# Mutating a minibinder against an NAD(FAD)-dependent dehydrogenase

The target is an NAD(FAD)-dependent dehydrogenase from Bacillota, or possibly one domain of it. Its site combines strands, helices and loops, with both nonpolar and charged side chains.

Target sequence: MNEEKSVTCIVCPRGCRIKVSIKGGEIIRISGNLCKRGADYARSEVTQPMRVLTTTVRLEDGHLLPVKTARPIPKELLFEAVRELSGVRVKGPIEIGQVVYSNVAGTGVDVVATRSWN

Starting 90-residue binder: SPEEDYNKYLFLAYLNEFDSPEEKVKAIKGFRKEYPKEYKIMAKAAKKSKEFREFLLEPFRLDLEYNNPDTSPKEIKKKVKLVDSIVMNS

Predicted structure:
């Protein structure tokens, strides 16, 4: 199985378009980078899938509050993040976008409300 | 209940291991087979409580929206209805 992915490098102002060739699930070529840091950046973006976690947390009054991670987190940490959030109890009132849990699964990413609650 | 909440979280985390909307719908049958006790608790709660059922489905809908931006709102609605049907017929 052969794939090619493009990544725009953000490690310097040049904004290199880096192509990553993948065969059998392995990176076999990285091109278009001007330095090693660009290649390392592209390798990281391709090999560590990132996802927005969506779930609910429990309010202290027993209601469920829909939440999401403020930014994508590593896919491999989704189970840990869900487990952490299963113990969370939130006191209202809540505004949309309000942080209800910080640094989920050690990612540095906060969990925010997607609905308000009185 | 805490057990219902944990089983809901386990279900959603399991679905998040899959990338496409089609794979996620297929994964529900896989979760039922792999975690039958957990699935049964969750499905029973969803059948008894419209509120629980709605909040089981809403995180799934939001996941499709945020993680599959090329999927149309109409297709997302179809997938959510399909999942609802699978849960209600379990």
């Amino acid at each position: 199985m052969n794939e090619e992915k493009s990544v725009t490098c953000i490690v310097c102002p040049r904004g290199c378009r880096i192509k990553v060739s993948i065969k059998g699930g392995e990176i076999i070529r990285i091109s278009g980078n001007l330095c090693k840091r660009g290649a390392d950046y592209a390798r990281s973006e391709v090999t560590q899938p990132m996802r927005v976690l969506t779930t609910t947390v429990r309010l202290e009054d027993g209601h469920l509050l829909p939440v999401k991670t403020a930014r994508p987190i590593p896919k491999e940490l989704l189970f840990e993040a869900v487990r952490e959030l299963s113990g969370v109890r939130v006191k209202g009132p809540i505004e949309i976008g309000q942080v209800v849990y910080s640094n989920v699964a050690g990612t540095g990413v906060d969990v925010v409300a997607t609905r308000s609650w009185n | 209940s805490p057990e219902e909440d944990y089983n809901k979280y386990l279900f959603l985390a399991y679905l998040n291991e899959f990338d496409s909307p089609e794979e996620k719908v297929k994964a529900i049958k896989g979760f039922r087979k792999e975690y039958p006790k957990e699935y049964k608790i969750m499905a029973k709660a969803a059948k008894k409580s419209k509120e629980f059922r709605e909040f089981l489905l809403e995180p799934f809908r939001l996941d499709l929206e945020y993680n599959n931006p090329d999927t149309s709102p109409k297709e997302i609605k179809k997938k959510v209805k399909l999942v609802d049907s699978i849960v209600m017929n379990s």

All structures and outcomes here are computed, and none is measured. Each mutant is built from and compared with the template, the best design so far.

## Binder helices 1 and 4 along the target's strands

True or false: K8L, in binder helix 1, costs some predicted binding?

False; it ranks about the same, and the starting design remains the template. Neither the lysine nor the leucine version can be placed reliably on the target, so there are no contacts to compare.

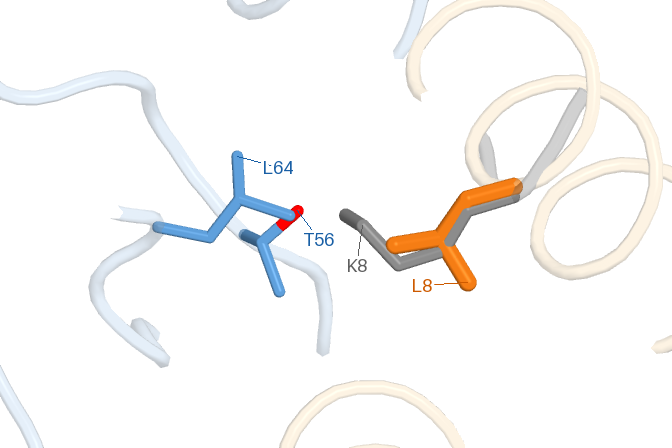
K8L near target T56 and L64, with the old binder laid onto the new pose, the old side chain gray, the new one orange and target residues blue. Throughout, dashed lines are the polar contacts of just the one model drawn; the text counts only contacts that most of the models share.

Does E58Y, in binder helix 4, outperform the template in predicted binding?

Yes, and it becomes the template. The binder now has a defined pose, with its tyrosine against target P66 and R115. A broad ring plausibly covers proline and the arginine stem better than glutamate can.

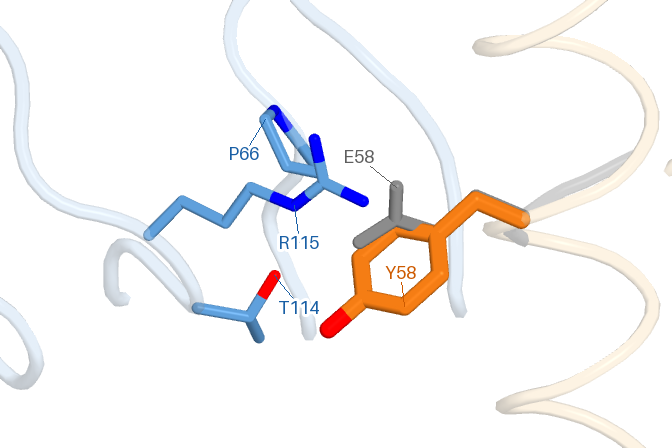
E58Y near target P66, T114 and R115, with the old binder laid onto the new pose.

With F55V and D63L in helix 4, is the binder expected to hold on as well as before?

No, far less well, and its placement becomes uncertain. Binder F55 nestles among target T56, L64, P66 and R115, whereas binder D63 only grazes target T54. Valine may underfill the phenylalanine's space, but neither mutation is tested alone.

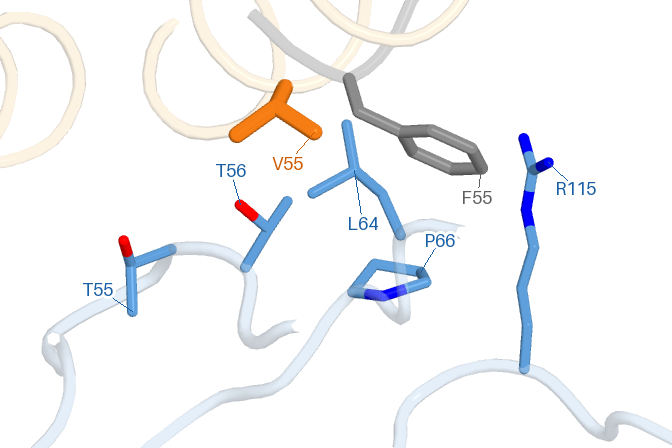
F55V laid onto the earlier pose, near target T56, L64, P66 and R115.

True or false: K8S weakens predicted binding?

True, greatly. In this template, binder K8 hydrogen-bonds to target T56, while the mutant has no dependable pose. Serine may be too short to reach. The earlier leucine says little here, because its template had no settled interface to lose.

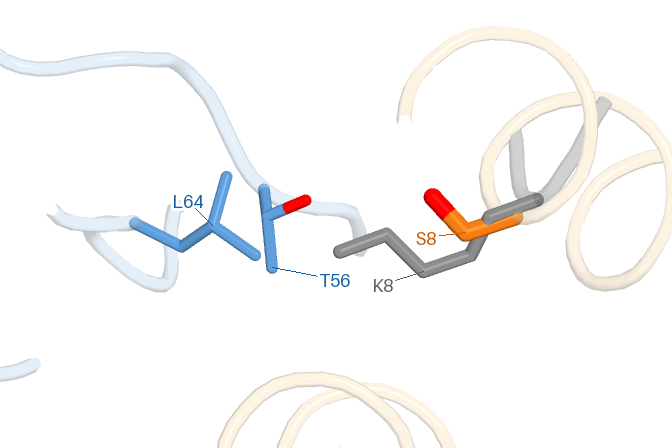
K8S beside target T56 and L64.

Does the mutant carrying L10M and N67F beat the template in modelled binding?

No, it falls far behind, with no clear docking position. In helix 1, binder L10 rests on target F79. In helix 4, binder N67 lies against target R51 and V52 and hydrogen-bonds to the V52 backbone. A phenylalanine side chain cannot make that bond, though either mutation could contribute.

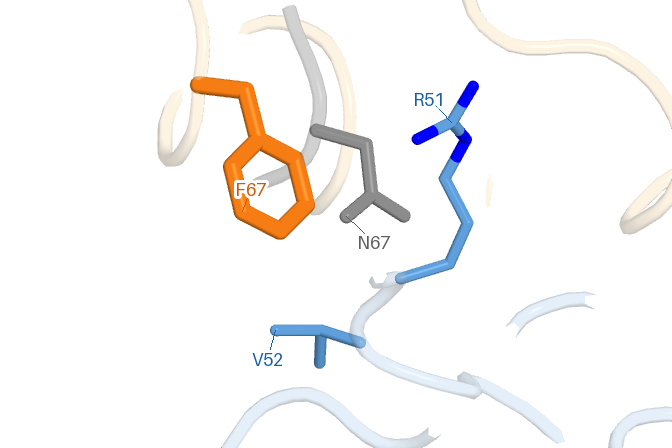
N67F laid onto the earlier pose, near target R51 and V52.

Is D5T, in helix 1, predicted to keep the same hold on the target?

No, it holds less well and its pose is unresolved. Binder D5 leans on target R58 and forms a salt bridge with it. Neutral threonine cannot pair charges, which probably explains the decline.

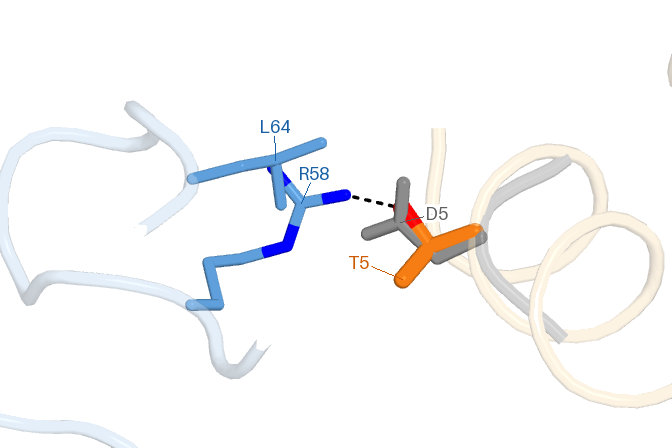
D5T beside target R58 and L64.

True or false: N67M on its own loses predicted binding?

True, by a wide margin, and no reliable pose remains. Methionine is flexible but, like phenylalanine, lacks the amide that bonds to the backbone of target V52. This suggests that the position needs polar chemistry as well as packing.

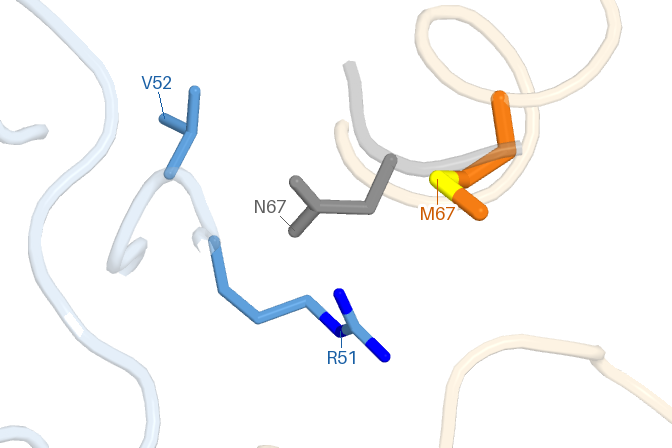
N67M laid onto the earlier pose, near target R51 and V52.

Is F52I, in helix 4, computed to bind better than the template?

No, it does worse and cannot be placed with confidence. Binder F52 only brushes target R58 and L64, so the interface contacts do not explain the loss.

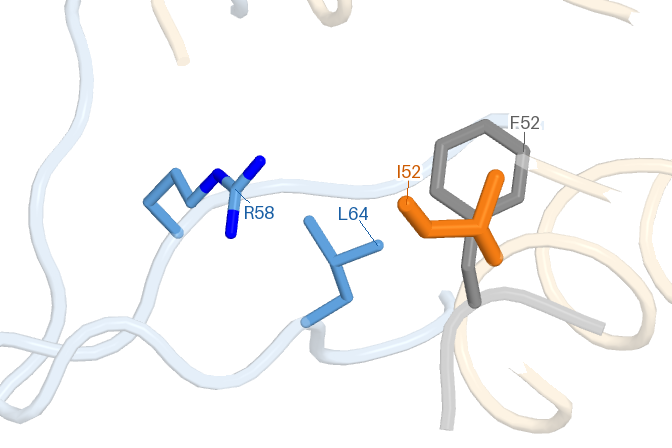
F52I beside target R58 and L64.

Does the modelled grip stay as firm with D5I and E51L?

No, it is far weaker, and the pose is uncertain. The mutations remove the groups behind binder D5's salt bridge to target R58 and the hydrogen bond from E51, in binder helix 4, to the backbone of target L64. Either loss could matter.

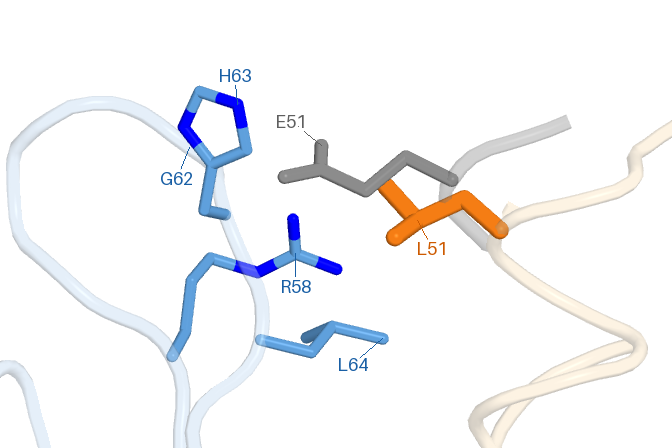
E51L near target R58, H63 and L64.

True or false: Y58F gives up some predicted binding?

True, and the pose becomes unreliable. Phenylalanine keeps the ring that meets target P66 and R115 and drops only the hydroxyl. No hydrogen bond from that hydroxyl to the target is seen, so the reason is unclear.

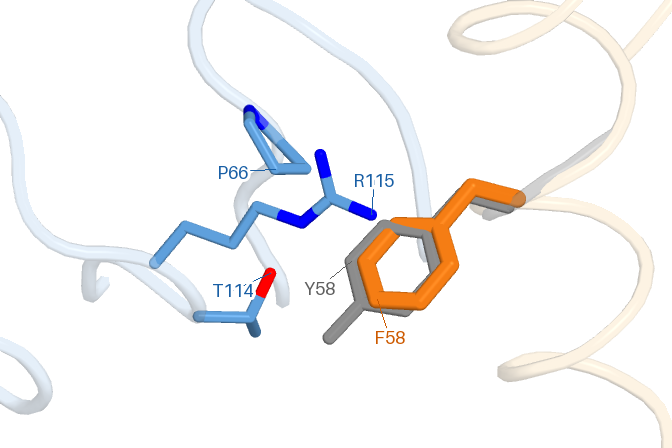
Y58F beside target P66, T114 and R115.

## Binder helix 1 between the target's strand and helix residues

Does N16Q outperform the template in predicted binding?

Yes, by a large margin, and it becomes the template. Binder N16 rests on target L78. Q16 instead hydrogen-bonds to both the side chain and backbone of target T54, while its own backbone bonds to target R51. The extra methylene apparently brings the amide within reach of the strand.

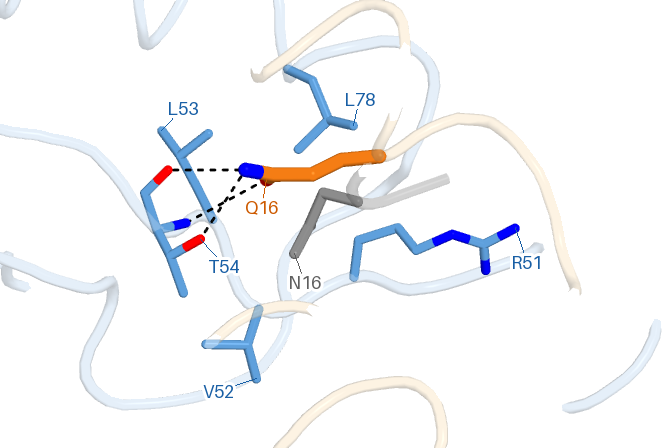
N16Q near target R51, T54 and L78.

Is the E17P mutant expected to hold on as well as the template?

No, far less well, with no trustworthy pose. Binder E17 touches target K75 and F79, and its backbone hydrogen-bonds to target R51 and K75. Proline restricts the backbone and lacks an amide hydrogen, so it may distort this end of helix 1.

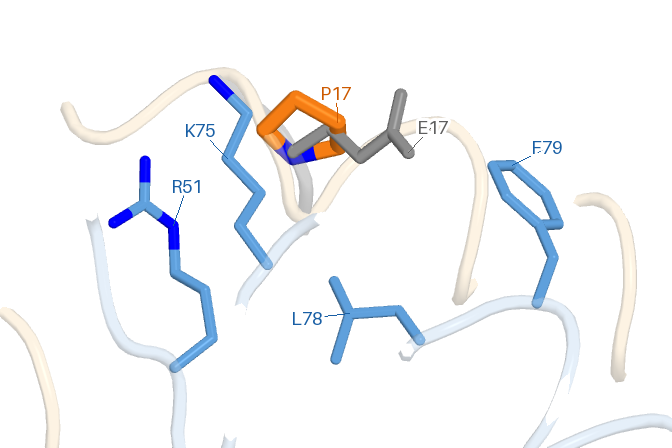
E17P laid onto the earlier pose, near target R51, K75 and F79.

True or false: Y9R with E17A reduces predicted binding?

False; it improves, and both mutations enter the template. Binder R9 keeps the tyrosine's bond to the target T56 backbone and its contact with target V82, but gives up the other T56 contacts and target S86. Binder A17 keeps its backbone bond to target R51 and still touches K75, losing the K75 bond and the F79 contact. Elsewhere, binder K8 gains packing against target T56, and binder Q16 against target L53. The helix may seat better overall, though neither mutation can be credited alone.

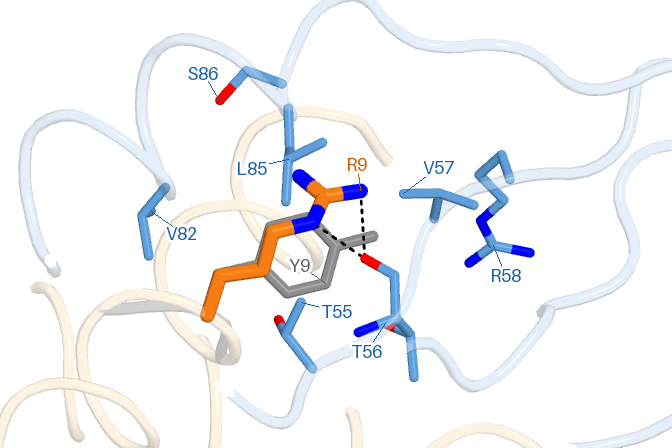
Y9R near target T56, V82 and S86, with the old binder laid onto the new pose.

## Around target P66, F79 and T54

With D5M and F55I, does the binder keep its predicted hold?

No, it holds far less well. Binder M5 touches target R58 and L64 but lacks the salt bridge. Binder I55 still meets target T56, L64 and P66 but misses R115. Packing also disappears between binder Y6, K8 and Q16 and target V82, T56 and L53, respectively. The lost charge and the lost ring may both contribute.

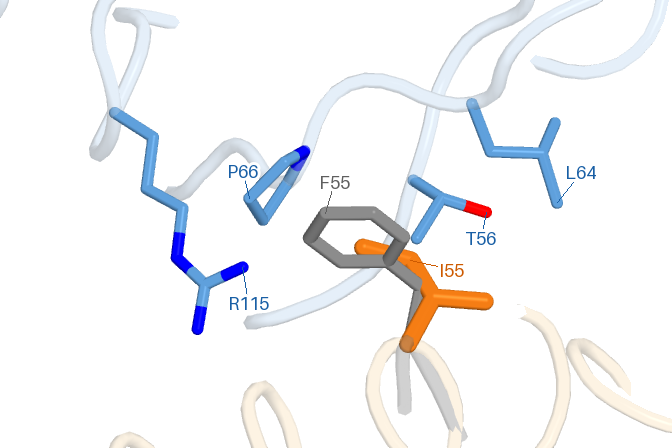
F55I among target T56, L64, P66 and R115.

Does R9K with Y58I surpass the template in computed binding?

No, they perform alike, and the template stays. Binder K9 touches target V82 and S86 without arginine's bond to the T56 backbone, and binder I58 keeps target P66 but not R115. Binder Q16 loses its packing on target L53, and binder E54 its salt bridge to target R115. The contacts do not explain why these losses are tolerated.

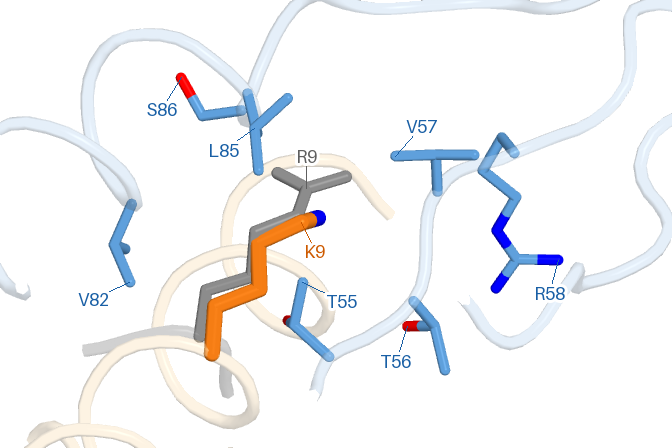
R9K near target T56, V82 and S86.

True or false: Y14W, in helix 1, costs the binder predicted affinity?

True, it ranks lower. Binder Y14 lies against target F79, whereas tryptophan hardly reaches it. The larger ring system may be unable to adopt the same orientation.

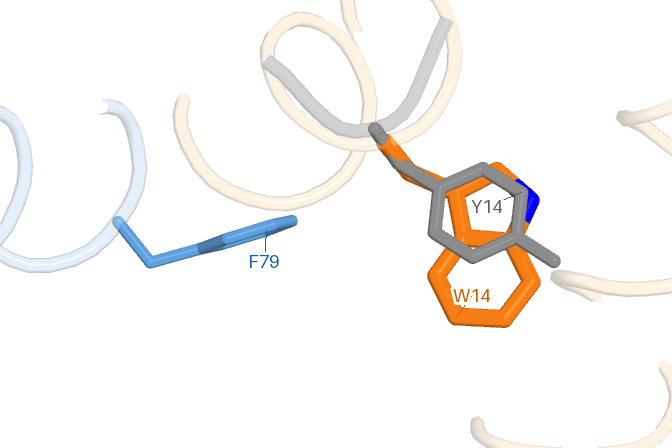
Y14W beside target F79.

Is Q16I modelled to hold the target as well as before?

No, it is far weaker and lacks a settled pose. Isoleucine might replace glutamine's packing against target L53, but its side chain cannot hydrogen-bond to target T54. Together with the asparagine result, this suggests that both reach and an amide matter.

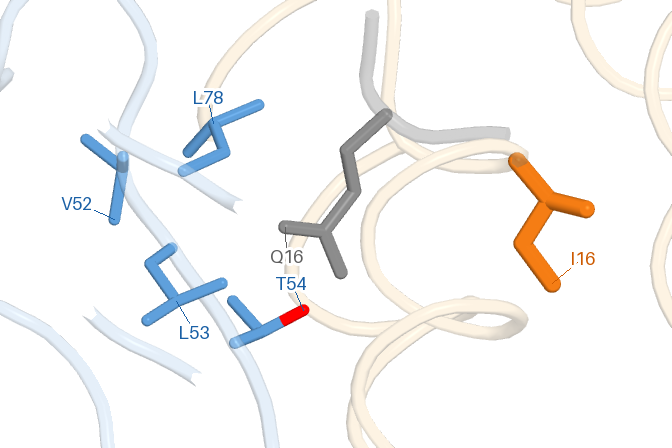
Q16I laid onto the earlier pose, near target L53, T54 and L78.

## The whole interface

The best design carries Y9R, N16Q, E17A and E58Y. It has a confidently modelled interface and is predicted to bind far better than the start.

Final sequence: SPEEDYNKRLFLAYLQAFDSPEEKVKAIKGFRKEYPKEYKIMAKAAKKSKEFREFLLYPFRLDLEYNNPDTSPKEIKKKVKLVDSIVMNS

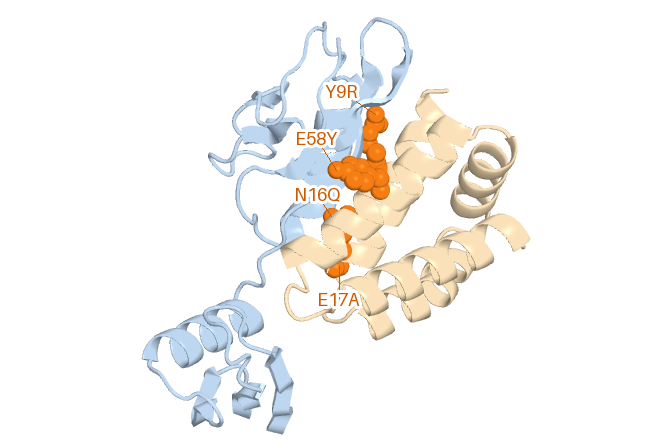
The final complex, with the target pale blue, the binder pale orange and the side chains that differ from the start as orange spheres.

What does this target want from a binder?

The predictions favor polar side chains that reach the target's backbone: glutamine at binder position 16 for target T54, and asparagine at 67 for target V52. In binder helix 1, they also favor aspartate at 5 opposite target R58, lysine at 8 by target T56, and tyrosine over tryptophan at 14 against target F79. Binder R9 and A17 are supported as a pair.

In binder helix 4, they favor phenylalanine at 55 and tyrosine at 58 over target P66 and R115. The evidence for 55 comes only from double mutants, and 58 tolerates isoleucine alongside R9K, so a ring there is not essential.

The predictions argue against exchanging the binder's polar anchors at 5, 16 and 67 for nonpolar residues, shortening K8 to serine, replacing F52 with isoleucine, or putting proline at 17.